Mutating a minibinder against a SpoIIAA-like protein

The target is a SpoIIAA-like protein from Flavobacteriaceae. Its site is a helical surface with exposed hydrophobic side chains, bordered by charged residues and a loop. The binder is a helical miniprotein of 70 residues. Nothing here is measured: every structure and every outcome is a computed prediction.

Target sequence: MKSTPLATLDIDFATVKIYEHYVISQIKEGIVFEKKHLAKFHEIFETYYTGKPFVSIADRKNDYTIKPNMYMEQKFPSLVGIGVICYSEASYNISLFEQKFFKGNFSAFYSLKECISWAESIITKDNSKQ

Starting binder: NEEEKIKVKEEFKEELKKKIKEVPNATKLDKLDILHEVFVIFMKKYPGNPELAEVAMDTMMDVFKEVKKQ

Folding the sequences together gives this model.
């Protein structure tokens, strides 16, 4: 069956699509990502991913700002990776710099398909750890 | 061209100094946040010119290494 999200959440700053082992977020145009937004994502992660390894996928179709310290504060127990889907070379290069602030699996892609494939590989490797 | 690359590097550093000066008692984290902000601005400045975008990225990396030493 083609993947259908388990839930779709329209919150004030983003659309969030919940899948079994990855979550795809699309933040709205012009948002400056702050601690309050991270706290909301953590509430969502608690609801759907407590005790379940997952990858967070940022679909950067819209232009928004995120400061490096938000990645340094991204500490959720079952979060095993961050994937970023980029729609320009500028966005891709910005993501490579942002990677330096996240302690863990972080990768940028030009397509959803590649990003999901990577996320699934991360989940498979995590399940194989003793 | 070499003159344009030098201008990109100088403009990047000047913008960075300007923004850091605007934050009294800027911490290491403040400087990294500002570096990111300047980098975002410069990645959007040179559409269709990857050589100049690369100069901006190289400049960002040099500054990043310098800030980490602090």
């Amino acid at each position: 069956m083609k993947s259908t999200p388990l839930a779709t959440l329209d919150i004030d700053f983003a659309t969030v699509k919940i899948y079994e082992h990855y979550v795809i977020s699309q933040i709205k145009e012009g948002i400056v990502f702050e601690k309050k937004h991270l706290a909301k994502f953590h509430e969502i992660f608690e609801t759907y991913y407590t005790g379940k390894p997952f990858v967070s996928i940022a679909d950067r179709k819209n232009d928004y700002t995120i400061k490096p310290n938000m990645y340094m504060e991204q500490k959720f127990p079952s979060l095993v990776g961050i994937g970023v889907i980029c729609y320009s070379e500028a966005s891709y290069n910005i993501s490579l710099f942002e990677q330096k602030f996240f302690k863990g699996n972080f990768s940028a892609f030009y397509s959803l398909k590649e990003c999901i494939s990577w996320a699934e590989s991360i989940i498979t490797k995590d399940n194989s750890k003793q | 061209n070499e003159e344009e690359k030098i201008k990109v590097k100088e403009e990047f550093k000047e913008e960075l100094k300007k923004k850091i000066k605007e934050v009294p008692n800027a911490t290491k984290l403040d400087k990294l946040d500002i570096l990111h902000e300047v980098f975002v601005i410069f990645m959007k400045k040179y559409p269709g010119n990857p050589e100049l975008a690369e100069v901006a990225m190289d400049t960002m990396m040099d500054v990043f290494k310098e800030v980490k030493k602090q």

The starting binder meets the site with its second and third helices. Binder residues L35, H36, F39, M60 and F64 surround the target's F97, while F39, V40 and M43 cover the target's I94. The binder's H36 also hydrogen bonds to target E98, and its K44 forms a salt bridge with target D63. Each mutant is made from, and compared with, the best design so far, called the parent. All mutations are in the binder.

1. H36->Q + M43->V + M61->Y is computed to be unfavorable. In the parent, H36 touches target P68 and F97 and bonds to E98, M43 lies over target A90, N93 and I94, and M61 reaches target K100. The mutant cannot be placed reliably, so its contacts are unknown. Disturbing three parts of the interface at once may be too much, but no single mutation can be blamed.

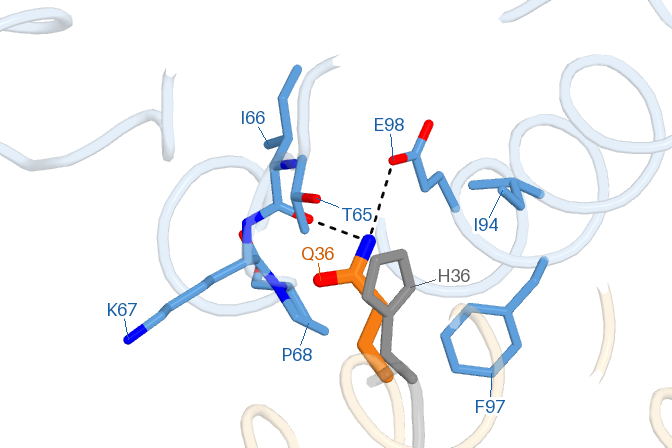
H36->Q near target P68, F97 and E98, with the old side chain gray, the new one orange and target residues blue. Dashes in these pictures mark polar contacts in a single prediction; some don't hold up in repeat predictions, and the text doesn't count them.

2. With H36->K + F39->H + M43->F, predicted affinity falls. These positions run along one face of helix 2, and again no dependable binding arrangement emerges. Lysine might in principle pair with target E98, but it lacks the histidine ring. Meanwhile, position 39 becomes more polar beside target I94 and F97, and position 43 becomes bulkier and stiffer. Any of these could contribute.

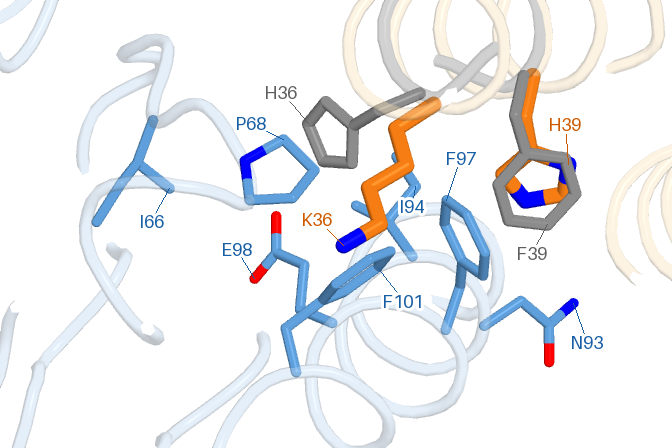
H36->K and F39->H, overlaid on the parent's pose, with target P68, I94, F97 and E98.

3. D33->N + I41->L + F64->E is inferior by the score. The parent's D33 rests against target K67, I41 has no steady target contact, and F64 sits among target F97, K100 and F101. The mutant's placement is uncertain. A carboxylate beside two aromatic rings is a plausible problem, even with a lysine nearby, although this combination does not isolate it.

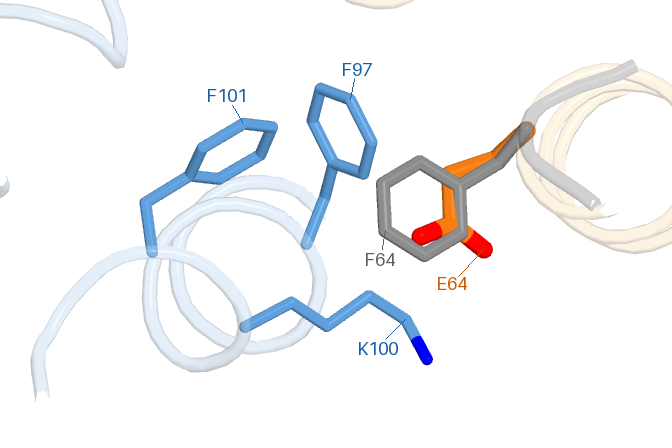
F64->E beside target F97, K100 and F101.

4. Predicted affinity falls for L29->H + L35->W + M43->L. In the parent's helix 2, L29 touches target N69, L35 touches target F97, and M43 covers the patch around target N93. With no trustworthy model of the new complex, one can only suggest that tryptophan crowds F97 or that branched leucine fits less well than flexible methionine.

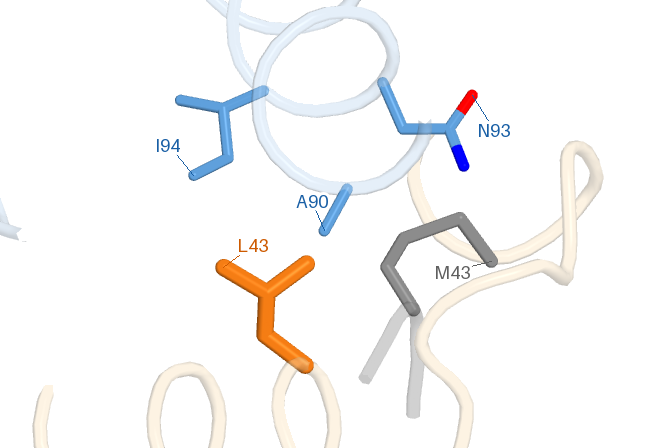
M43->L beside target A90, N93 and I94.

5. M43->Q + M60->A is computed to be favorable and becomes the parent. Q43 keeps methionine's contacts with target A90, N93 and I94 and adds a hydrogen bond to N93. On helix 3, the small A60 still touches target F97, and the binder's M61 now reaches that ring too. Glutamine seems suited to a partly polar patch, and alanine may make room around F97, but the gain belongs to the pair.

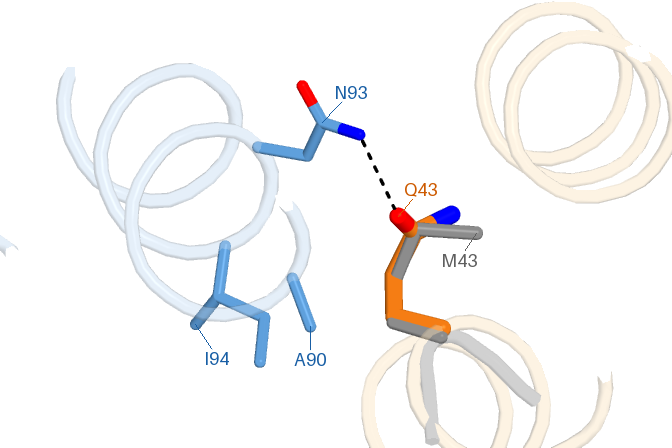
M43->Q with target A90, N93 and I94.

6. H36->N + F64->I is inferior to the new parent by the score. N36 still meets target P68 and F97 but loses all contact with E98, including the hydrogen bond. I64 keeps target F97 and gives up K100 and F101. Both replacements are smaller and probably cannot span their old partners. A new hydrogen bond from binder D33 to the backbone of target N69 does not make up the difference.

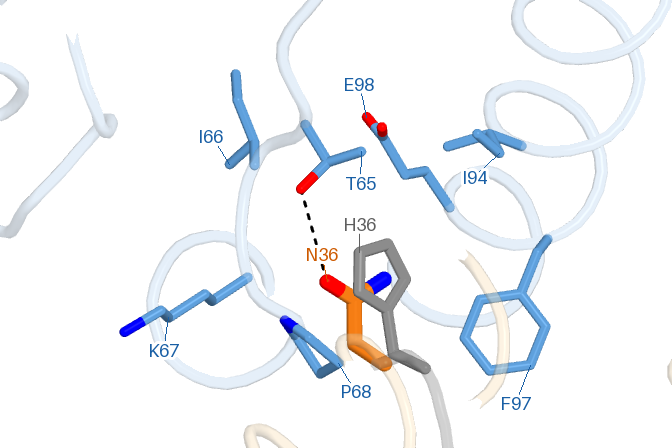
H36->N among target P68, F97 and E98.

7. Q43->L alone makes predicted affinity fall. Leucine touches target N93 and I94, but misses A90 and cannot make the side-chain hydrogen bond to N93. Other contacts shift too: among them, binder F39 leaves target I94, and binder K44 loses its salt bridge. This single mutation supports a preference for glutamine over leucine here, probably for its reach and polar tip.

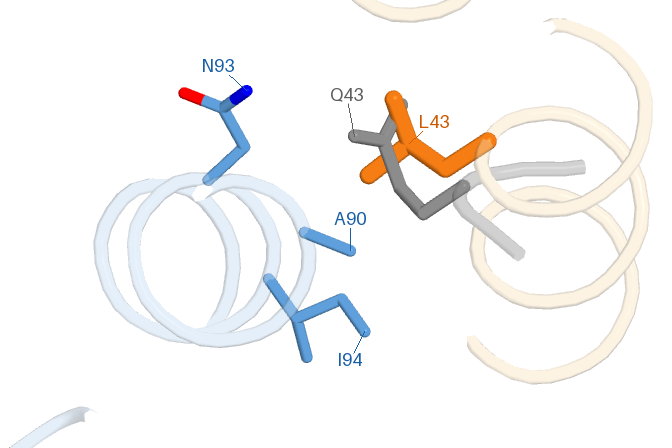
Q43->L next to target A90, N93 and I94.

8. K44->D + M61->I is computed to be strongly unfavorable. The parent's K44 pairs with target D63, and M61 lies against target F97 and K100. The mutant has no reliable docked position. Aspartate would put like charges together, while beta-branched isoleucine has less reach than methionine and suits helices less well. Either or both could explain the drop.

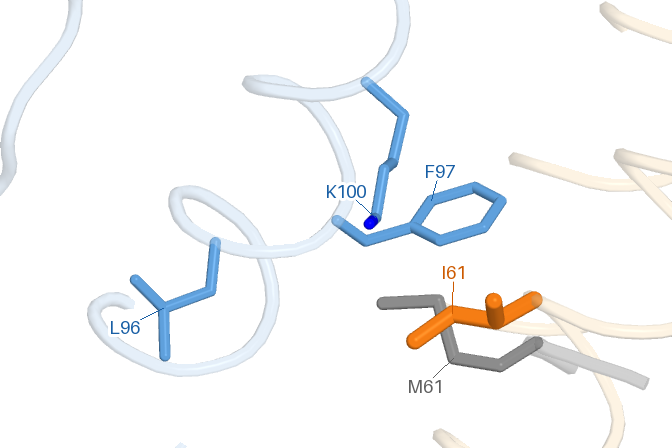
M61->I near target L96, F97 and K100.

9. L29->A + F64->Y leaves predicted affinity about unchanged, and the parent stays. L29 only grazes target M72, and A29 only grazes target N69, so little packing is at stake there. Y64 keeps target K100 and F101, loses F97 and gains a hydrogen bond to the K100 backbone. This looks like an even trade, although the two mutations could also offset each other.

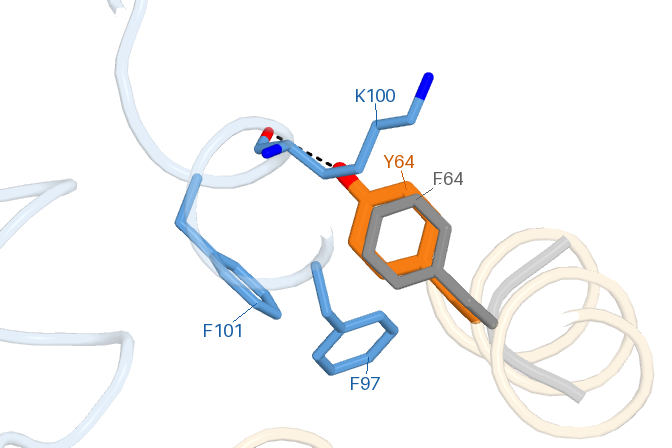
F64->Y with target F97, K100 and F101.

10. For E3->A + L32->Y + M57->L, predicted affinity rises sharply, and all three mutations carry forward. Y32 retains leucine's contact with target F101 and extends to M72, bridging two parts of the site. L57, on helix 3, keeps target N93 and adds F97. Position 3, on helix 1, has no steady target contact before or after. Broader hydrophobic packing is the likely explanation, though the individual shares are unknown.

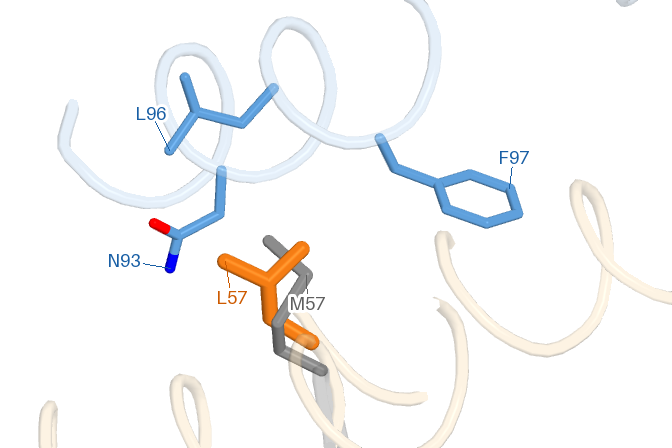
M57->L beside target N93, L96 and F97.

11. D33->F is far inferior by the score. The aspartate only brushes target K67, P68 and N69, and phenylalanine finds no steady partner at all. Losing such light contacts hardly explains so large a drop. Perhaps a bulky nonpolar ring is hard to accommodate at this polar edge and changes how the binder sits.

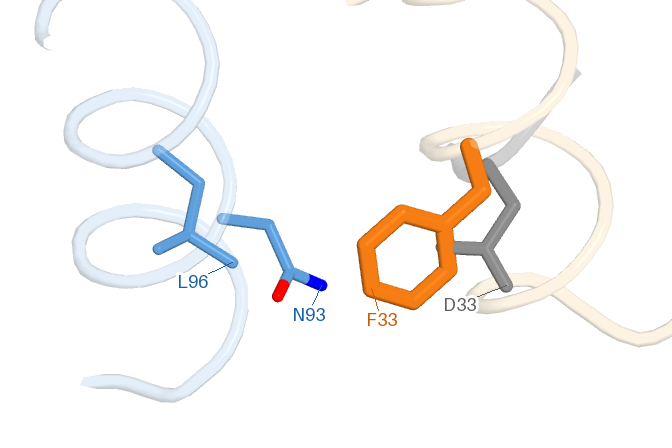
D33->F, with the parent overlaid on the mutant's pose and target N93 and L96 drawn.

12. F39->L + F64->Y is computed to be highly unfavorable. In the parent, F39 covers target N93, I94 and F97, while F64 meets target K100 and F101. The mutant's position on the target is too uncertain to read contacts from, so the cause is unresolved. The result applies to this pair in this parent and says little about either mutation alone.

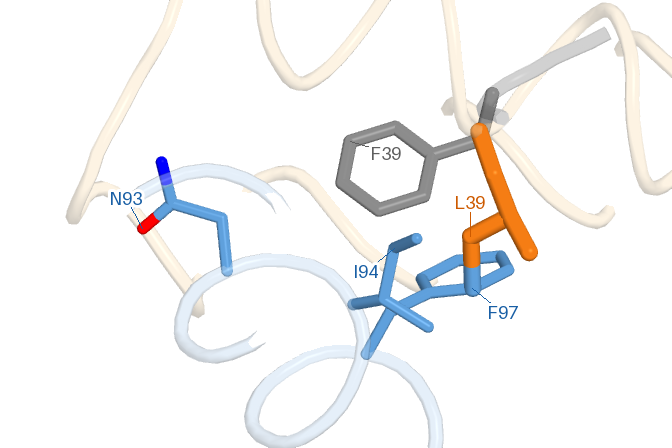
F39->L near target N93, I94 and F97.

13. With F64->T, predicted affinity falls. Threonine keeps the contact with target F101 but loses K100, and closer packing of binder D33 against target K67 does not compensate. An aromatic ring can lie along a lysine's hydrocarbon chain while touching a neighboring phenylalanine. Threonine is probably too short to do both.

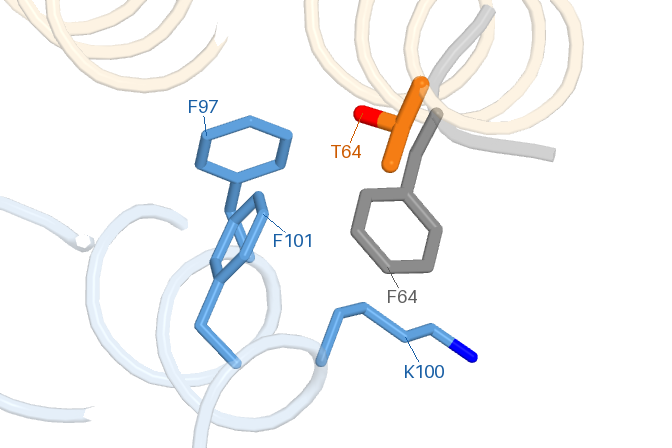
F64->T beside target F97, K100 and F101.

14. H36->L is inferior by the score. Leucine preserves packing against target P68, F97 and E98 but cannot hydrogen bond to E98. Elsewhere, binder Y32 gains target P68 and binder F64 gains target F97, while binder L57 loses target N93. Because the packing largely survives, the missing hydrogen bond is the likeliest cost.

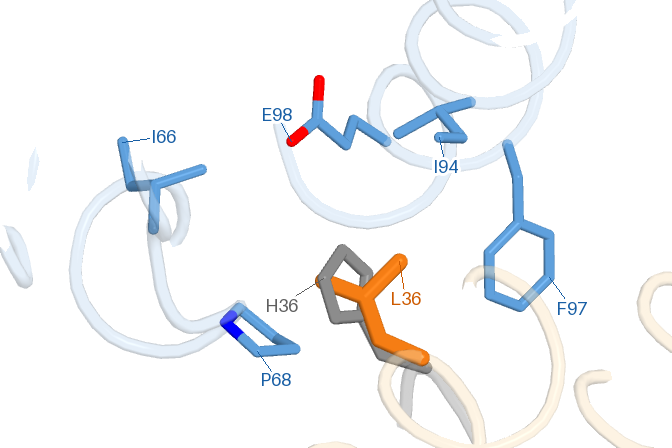
H36->L among target P68, I94, F97 and E98.

15. D33->N + E37->D + F64->Y is superior by the score and becomes the parent. N33 turns a glancing contact into packing against target K67 and a hydrogen bond to the N69 backbone. D37 forms a salt bridge with target K67, where the longer E37 had no steady partner. Y64 touches target K100 and F101 as phenylalanine did, and binder Y32 adds target P68. The new contacts suggest a better fit around K67, without proving which mutation matters most.

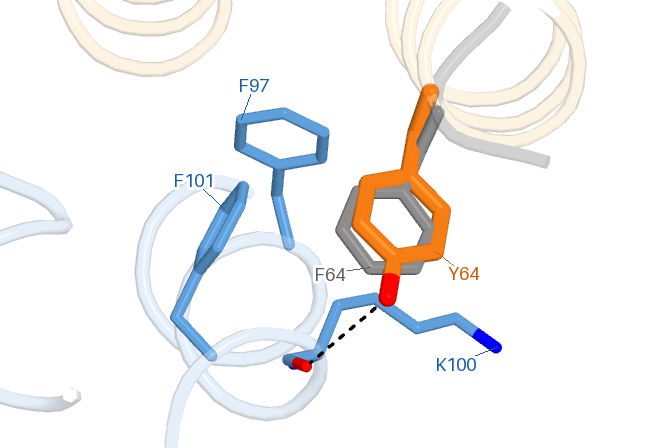
F64->Y next to target F97, K100 and F101.

16. Predicted affinity falls steeply with Y32->N + N33->D + D37->L. These mutations remove the ring spanning target P68, M72 and F101, the amide side chain at the N69 backbone, and the carboxylate paired with K67. No credible complex is predicted. Stripping several neighboring interactions probably leaves this end of helix 2 poorly anchored.

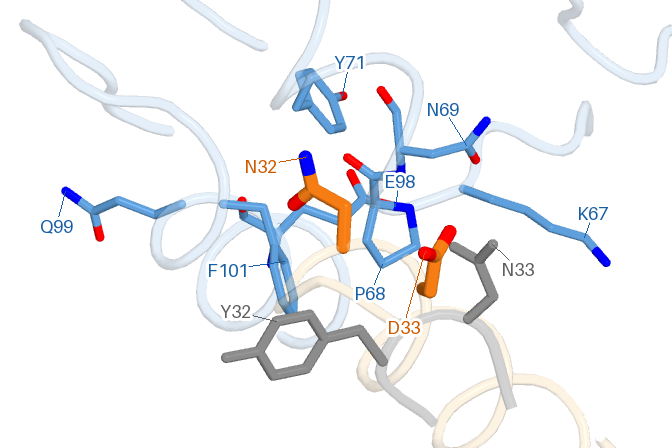
Y32->N and N33->D, overlaid on the parent's pose, with target K67, P68, N69 and F101.

17. L29->A + N33->H + D37->G is computed to be very unfavorable. In this parent L29 sits against target N69 and M72, and alanine loses both. H33 still touches target K67 but lacks the backbone hydrogen bond, and G37 gives up the salt bridge. Glycine may also loosen the helix. Together these losses appear to outweigh a new contact between binder Y64 and target F97.

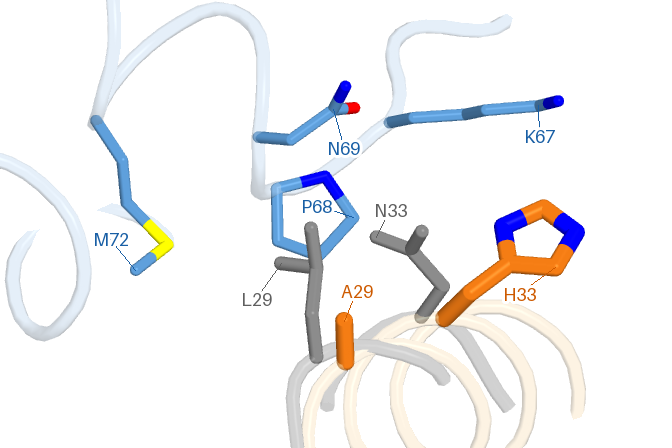
N33->H and L29->A near target K67, P68, N69 and M72.

18. With F39->L, predicted affinity rises, and the mutation is kept. Leucine retains target I94 and F97 while giving up N93. Binder H36 gains target I94 and binder L57 gains target L96 and F97, although binder K44 loses its bridge to target D63. The smaller side chain may let its neighbors settle closer. L39 and Y64 are the same pair that fares badly in mutant 12, which differs from this design only at positions 33 and 37, so their effect appears to depend on that context.

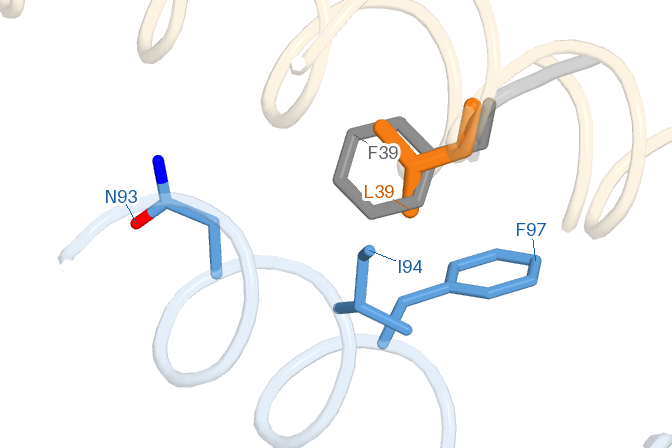
F39->L with target N93, I94 and F97.

Mutant 18 is the best design overall, with a confidently modelled interface and a predicted affinity far above that of the start. It carries E3->A + L32->Y + D33->N + E37->D + F39->L + M43->Q + M57->L + M60->A + F64->Y.

Final binder: NEAEKIKVKEEFKEELKKKIKEVPNATKLDKYNILHDVLVIFQKKYPGNPELAEVALDTAMDVYKEVKKQ

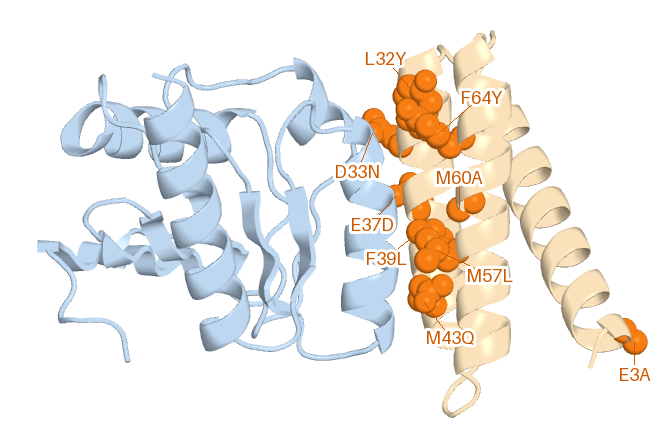
The whole final complex, with the target pale blue, the binder pale orange and side chains that differ from the start as orange spheres.

For this target, the predictions favor a hydrophobic center with well-placed polar groups around it. Binder L35, L39, L57, A60 and M61 enclose target F97, while L39 and V40 cover target I94. Aliphatic side chains serve well here, though leucine at 39 is favored only in the design that also has N33 and D37. Aromatic residues suit binder positions 32 and 64, where both touch target F101: tyrosine at 32 also reaches P68 and M72, and phenylalanine or tyrosine at 64 lies against K100.

Among the polar positions, the predictions favor histidine at 36 to pack and bond to target E98, and glutamine at 43 to bond to target N93. At the loop edge they favor, as a set, asparagine at 33 for the target's N69 backbone, aspartate at 37 for its K67, and leucine at 29 against its N69 and M72.

They disfavor trading the hydrogen bonds at 36 or 43 for leucine, shrinking the ring at 64, putting phenylalanine at 33, and stripping the contacts around target K67. Because the same mutations can fare differently in different parents, a change rejected in one combination can be worth testing again once the rest of the interface has changed.